User: How does this starting nanobody sit on its target, a DUF2314 domain-containing protein from unclassified Myxococcales?

Target: MIRTVLLASVLAVCVGCKGSKNDPVVSVSDTDPELNAAIAEAKRRWPEFVTAFNEGTGERFSAKYPFPKSTGSVEHVWLSVTTINADQVTGTLDNDPVGDIGHKRGETVTVPSKDISDWLYSVSGKNEMVGGFTIKVLLARERR

Starting nanobody: EVQLVESGGGLVQAGGSLRLSCVASGITFGLLFMAWYRQPPGNERDWVATIMFDSTEYADSVKGRFTVSRDNAKNTLYLQMNSLEPEDTATYYCWDLFNNIWGQGTLVTVSS

Computed backbone of the complex, before any changes:
């Protein structure tokens, strides 16, 4: 039961927690223009990720994929990328998903690269993240 | 599943120091994207510090006094708090931005 989501605590119960304050409130799903713009940017810049991965100019390559849940919705889960072939990405789940997506921590999966919703890597030898477009949106919302 | 558990809070006099710990159970992505927030009594949650990869960033109110670090072998994020002031009184939370998971908090009370 762990999942500690400020956002989830707001929407999952949706019972009356009508965030009467500046809660992080609103479901950040399909009607969220900032998050959708970040996802679109990640997709548009995907070739940068592939180039860096193939050239070995980065570390900690991660890609986020929307896995279908048994309930019919999706859960976006980060993969540690191990292989990129043409239109596919293979990677390992570093954490157990919250919902039932048919995969568990430690599993290696192969997914279509066209559906990757975010990606990131660190520049070799530097404290710099490239990508993380959705992470930056979430962080900006939580900083005051 | 990933869980975050904060500890190390307590009562301390102004000018004192505390080190908070945030222990992650399960696999986090190396604690690469972590943050500390605090919620003063009766107020909203405020950002304190962020660590992304090896890069750290601090709120102006704590810069120079607080230091965030991590020990991946222990799956633990630390917040070293020095020169504490009564205004630092709050419940402190760690946040895993990568998985969007928050801990339960640990209370820090700084008396004058």
């Amino acid at each position: 039961m762990i999942r500690t989501v400020l956002l989830a605590s707001v929407l999952a119960v949706c019972v009356g927690c009508k965030g009467s304050k500046n809660d992080p409130v609103v479901s950040v799903s399909d009607t969220d223009p900032e998050l959708n713009a970040a996802i679109a940017e990640a997709k548009r810049r995907w070739p940068e990720f592939v180039t860096a991965f193939n050239e070995g100019t980065g570390e900690r390559f991660s890609a986020k994929y929307p896995f279908p849940k048994s309930t019919g919705s999706v859960e976006h889960v980060w993969l540690s990328v191990t292989t990129i072939n043409a239109d596919q990405v293979t990677g390992t789940l570093d954490n157990d998903p919250v919902g039932d997506i048919g995969h568990k921590r430690g599993e290696t999966v192969t997914v279509p690269s066209k559906d990757i919703s975010d990606w990131l890597y660190s520049v070799s030898g530097k404290n710099e993240m490239v990508g993380g477009f959705t992470i930056k949106v979430l962080l900006a919302r939580e900083r005051r | 599943e990933v869980q975050l558990v904060e500890s190390g809070g307590g009562l301390v006099q102004a000018g004192g120091s505390l080190r908070l710990s945030c222990v992650a159970s399960g696999i986090t992505f190396g604690l690469l994207f972590m943050a500390w927030y605090r919620q003063p009594p009766g107020n909203e949650r405020d950002w304190v510090a962020t660590i992304m990869f090896d890069s750290t960033e601090y709120a102006d109110s704590v810069k120079g006094r607080f230091t965030v670090s991590r020990d991946n072998a222990k799956n633990t994020l630390y917040l070293q708090m020095n020169s504490l002031e009564p205004e630092d009184t709050a419940t402190y939370y760690c946040w895993d931005l990568f998985n969007n998971i928050w801990g339960q908090g640990t209370l820090v009370t700084v008396s004058s």

Advisor: All structures and binding effects here are computed, not measured. Numbering runs sequentially along each chain, with no antibody scheme.

The binder's CDR1 lies against target D94, N95 and R105 and reaches R60. CDR2 meets target S122, N127 and M129, while its E57 pairs with target R143. In CDR3, W95 and L97 rest on the target helix bearing I135, L138, L139 and E142, and F98 meets target W78.

User: What happens with W95T and N99T?

Advisor: The pair is predicted to diminish binding. Binder W95 covers target L138, L139 and E142, and N99 hydrogen-bonds to target N95. Threonine may be too short for either job, but the mutant has no reliable pose to check. The starting design remains the current lead.

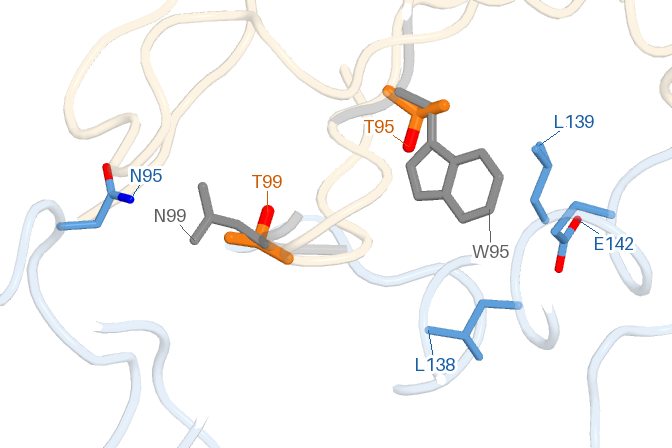
W95T and N99T laid onto the earlier pose near target N95, L138, L139 and E142, with old side chains gray, new ones orange and target residues blue. Dashes in these pictures mark polar contacts in a single prediction; the text goes by what most predictions agree on, which may be fewer bonds.

User: And F98K, in CDR3?

Advisor: It is predicted to boost binding greatly, and becomes the current lead. Lysine keeps the backbone hydrogen bond and packing with target W78, adding contact with I135 and a salt bridge to D94. Its flexible chain plausibly suits a site with both greasy and charged neighbors, though the pose also shifts.

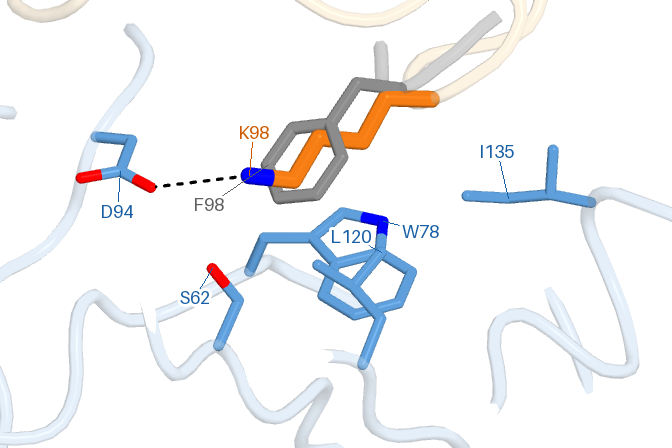
F98K with target W78, D94 and I135.

User: What about N100F with I101T?

Advisor: This mutant is far less likely to bind, by the model. Binder position 100 touches target L138 either way, and 101 has no steady contact. The pose moves and binder W95 loses target L138 and L139, which may explain the cost.

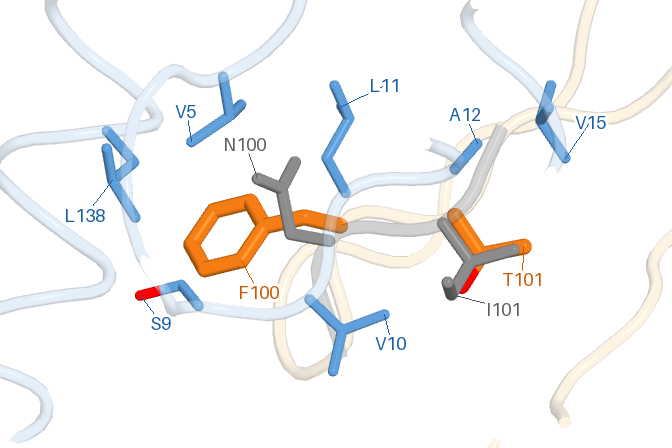
N100F and I101T with target L11, A12 and L138.

User: How do T28D and L32Y fare in CDR1?

Advisor: Together they are predicted to be helpful, and both join the current lead. Aspartate replaces a hydrogen bond to target R105 with a salt bridge, while tyrosine adds a hydrogen bond to the packing on target R60. Both offer an arginine a polar partner, so the credit cannot be divided.

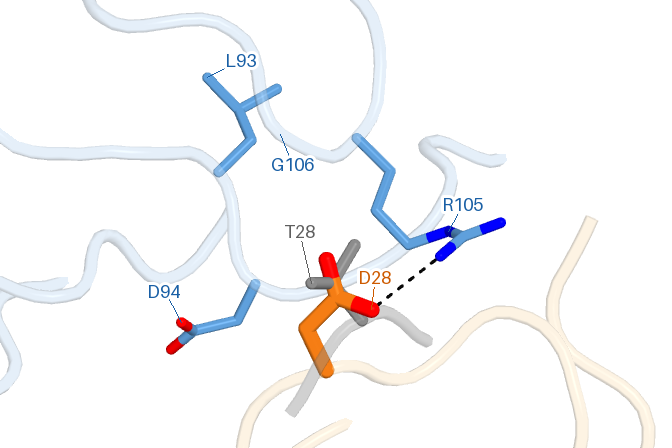
T28D with target D94 and R105.

User: What do D54R and K98E do?

Advisor: They make a much poorer predicted binder, with no trustworthy pose. In the current lead, D54 hydrogen-bonds to target N127 and K98 pairs with target D94. Glutamate could repel that aspartate, but either charge reversal may contribute.

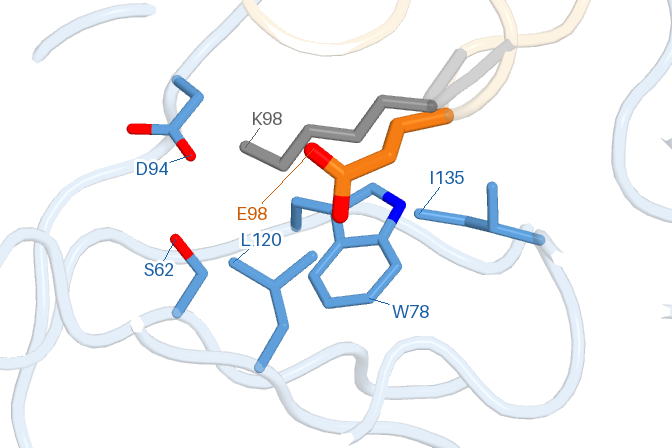
K98E laid onto the earlier pose near target W78, D94 and I135.

User: And K98M alone?

Advisor: It is predicted to be harmless, with no gain, so K98 stays. Methionine keeps the contacts with target W78 but loses those with I135 and D94. The salt bridge thus seems dispensable, and a flexible chain may be what both residues offer over phenylalanine.

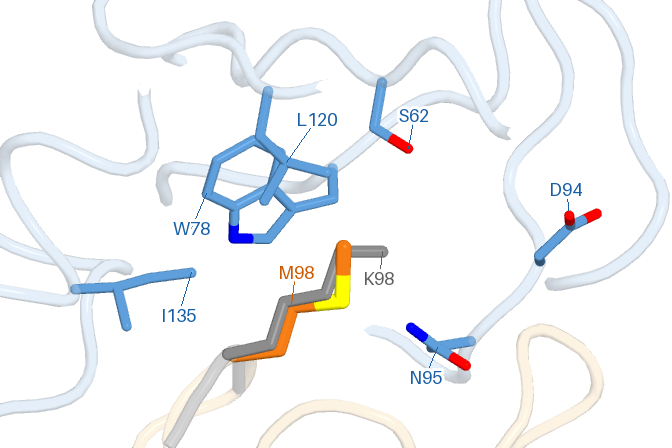
K98M with target W78, D94 and I135.

User: What about F53R with W95M?

Advisor: These are predicted to diminish binding sharply. Binder F53 lies against target R60, S122, N127 and M129. Arginine hydrogen-bonds to S122 and the K126 backbone but gives up the other three. Methionine at 95 keeps only target E142, leaving L138 and L139. Lost hydrophobic packing at either site is a likely cause.

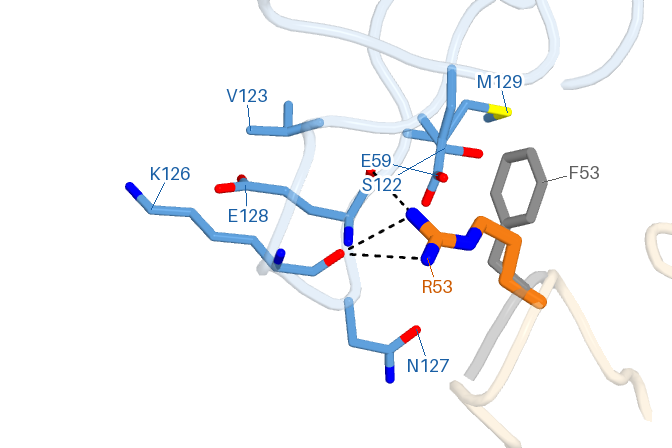
F53R with target S122, K126, N127 and M129.

User: How about G26T and F53P?

Advisor: The combination is predicted to be very harmful. Threonine loses glycine's backbone hydrogen bond to target D96, and proline retains only target M129 from the phenylalanine's patch. The pose shifts too, perhaps because both substitutions restrict the loop backbones.

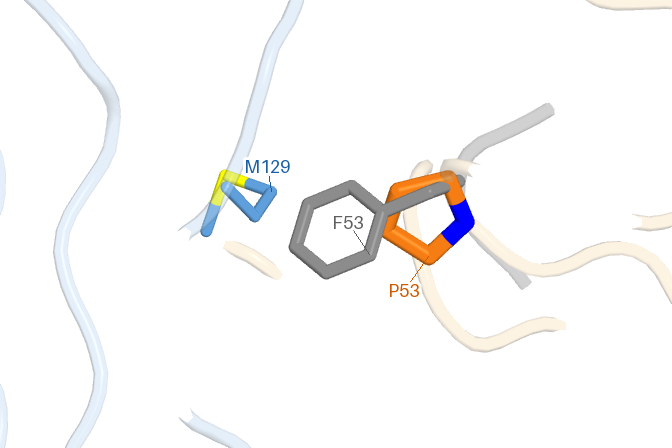
F53P near target M129, with the old binder laid onto the new pose.

User: What comes of F33N and L97I?

Advisor: This mutant is a better predicted binder and becomes the current lead. Isoleucine keeps leucine's contacts with target I135 and L139. Asparagine only grazes target L120 and M129, where phenylalanine rests, while binder F53 and K98 now reach L120. Removing the ring may let them settle closer, though neither substitution is tested alone.

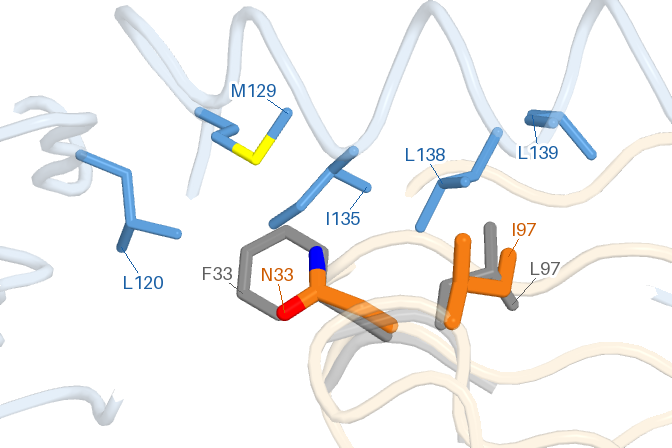
F33N and L97I with target L120, M129, I135 and L139.

User: And G26D?

Advisor: It is predicted to be harmful. Aspartate gains a salt bridge to target R105, but the backbone bond to target D96 disappears and binder D28 stops packing against R105. The new charge pair apparently fails to repay those losses.

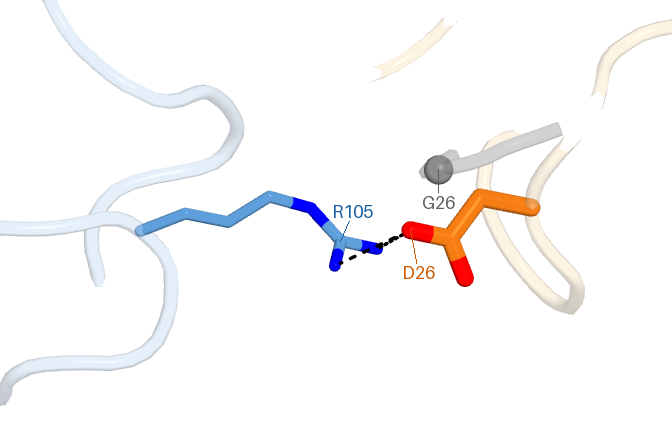
G26D near target R105, with the old binder laid onto the new pose.

User: What about D28L with E57R?

Advisor: By the model, this mutant is much less likely to bind. Leucine still touches target R105 but cannot form a salt bridge, and arginine at 57 loses the pairing with target R143, which it may repel. The pose also moves, and binder I97 leaves target L139.

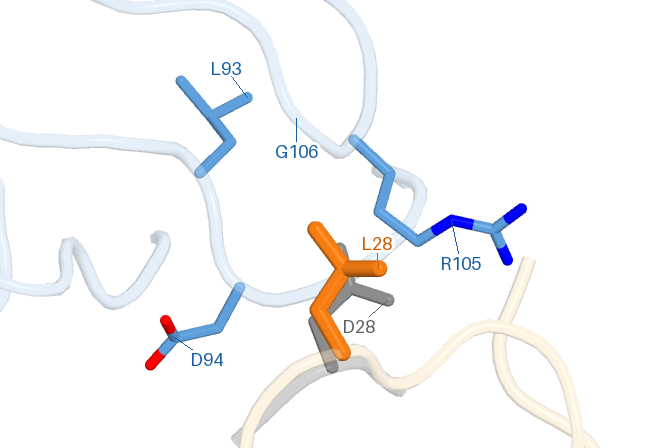
D28L with target D94 and R105.

User: How do T50L and W95M fare?

Advisor: They are predicted to diminish binding severely. Binder T50 and W95 both rest on target L139 in the current lead. Enlarging one and shrinking the other might spoil that fit, but the pose is too uncertain to tell.

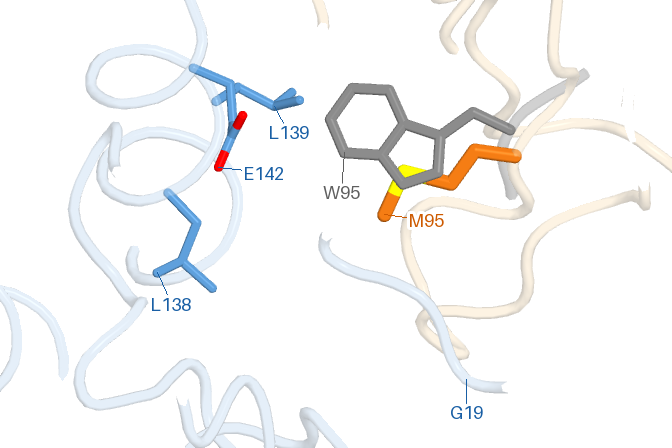
W95M with target L138, L139 and E142.

User: And F29T with N100Y?

Advisor: The result is a poorer predicted binder. Tyrosine keeps target L138 and adds a hydrogen bond to E142, but threonine drops phenylalanine's contact with target R60, retaining D94. Binder G26 also loses its bond to target D96. These CDR1 losses may outweigh the addition.

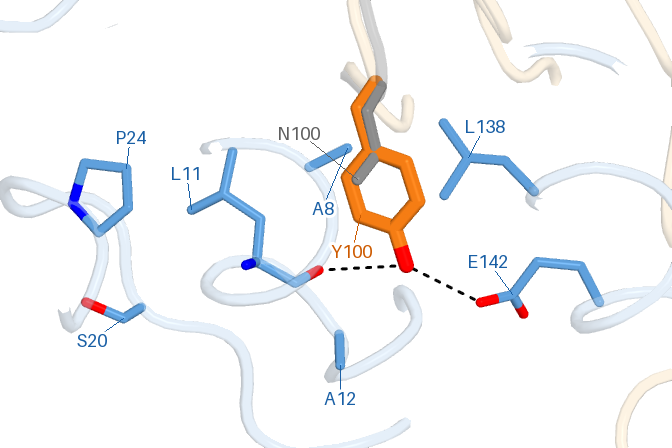
N100Y with target L138 and E142.

User: What does D28F do?

Advisor: It is predicted to diminish binding. The ring lies against target D94 and R105 and the backbone bond to D94 survives, but the salt bridge goes, as does binder G26's bond to target D96. This suggests charge serves position 28 better than bulk.

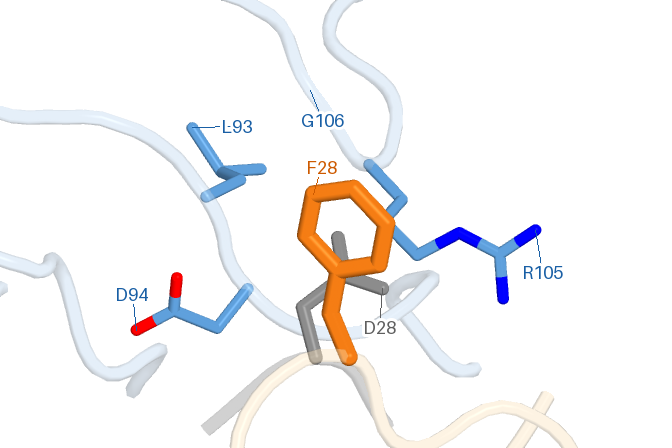
D28F with target D94 and R105.

User: What about I27V and E57D?

Advisor: They are predicted to be harmless but no improvement, so the current lead stands. Either residue at 27 only brushes target D94, N95 and R105. Aspartate at 57 preserves the salt bridge to target R143, so the shorter acid seems adequate.

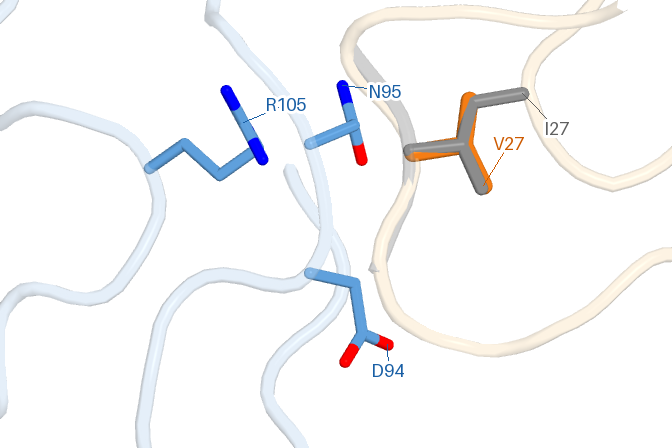
I27V with target D94, N95 and R105.

User: And W95F?

Advisor: This substitution is predicted to be highly harmful. Tryptophan spans target L138, L139 and E142, whereas phenylalanine holds no steady contact. The pose shifts and CDR1 loses backbone bonds to target D94 and D96. The larger double ring probably anchors the whole arrangement.

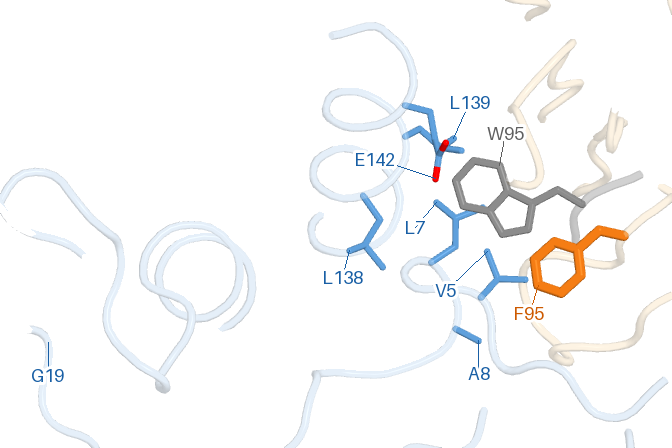
W95F with target L138, L139 and E142.

User: How about N33V?

Advisor: Predicted binding is about unchanged, and N33 stays. Valine rests on target I135, which asparagine only skims, but binder M52 loses target M129 and I97 loses L139. The position seems to accept a small residue, polar or not.

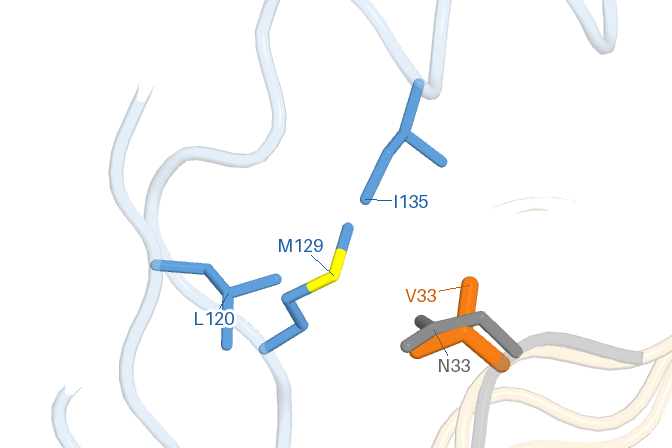
N33V with target L120, M129 and I135.

User: Which design is best overall?

Advisor: The current lead, carrying T28D, L32Y, F33N, L97I and F98K, is a far better predicted binder than the start, with a confidently modelled interface.

Final nanobody: EVQLVESGGGLVQAGGSLRLSCVASGIDFGLYNMAWYRQPPGNERDWVATIMFDSTEYADSVKGRFTVSRDNAKNTLYLQMNSLEPEDTATYYCWDIKNNIWGQGTLVTVSS

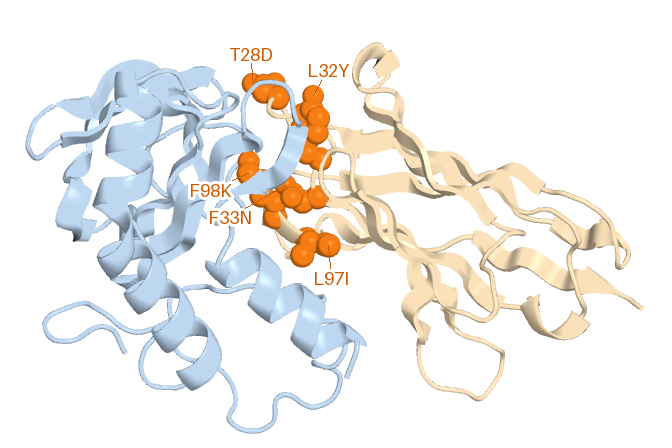
The final complex, with the target pale blue, the binder pale orange and side chains that differ from the start as orange spheres.

User: What does this target want from a binder?

Advisor: The predictions favor hydrophobic cover on the target helix, with tryptophan at binder 95 over L138, L139 and E142, and an aliphatic residue at 97 against I135 and L139. At binder 98, they favor flexible lysine or methionine beside target W78. Acids suit binder 28 and 57, facing target R105 and R143, and glycine at 26 preserves the backbone bond to target D96.

On evidence from paired substitutions, they also favor aromatics at binder 29 and 32 against target R60, phenylalanine at 53 over target L120 and M129, and a small residue at 33.

They argue against shrinking binder W95, replacing G26 or removing the acid at 28, and more tentatively against charge reversals at 54, 57 and 98 or an aromatic at 100. A new polar contact is a poor predicted trade when it displaces existing packing or backbone bonds.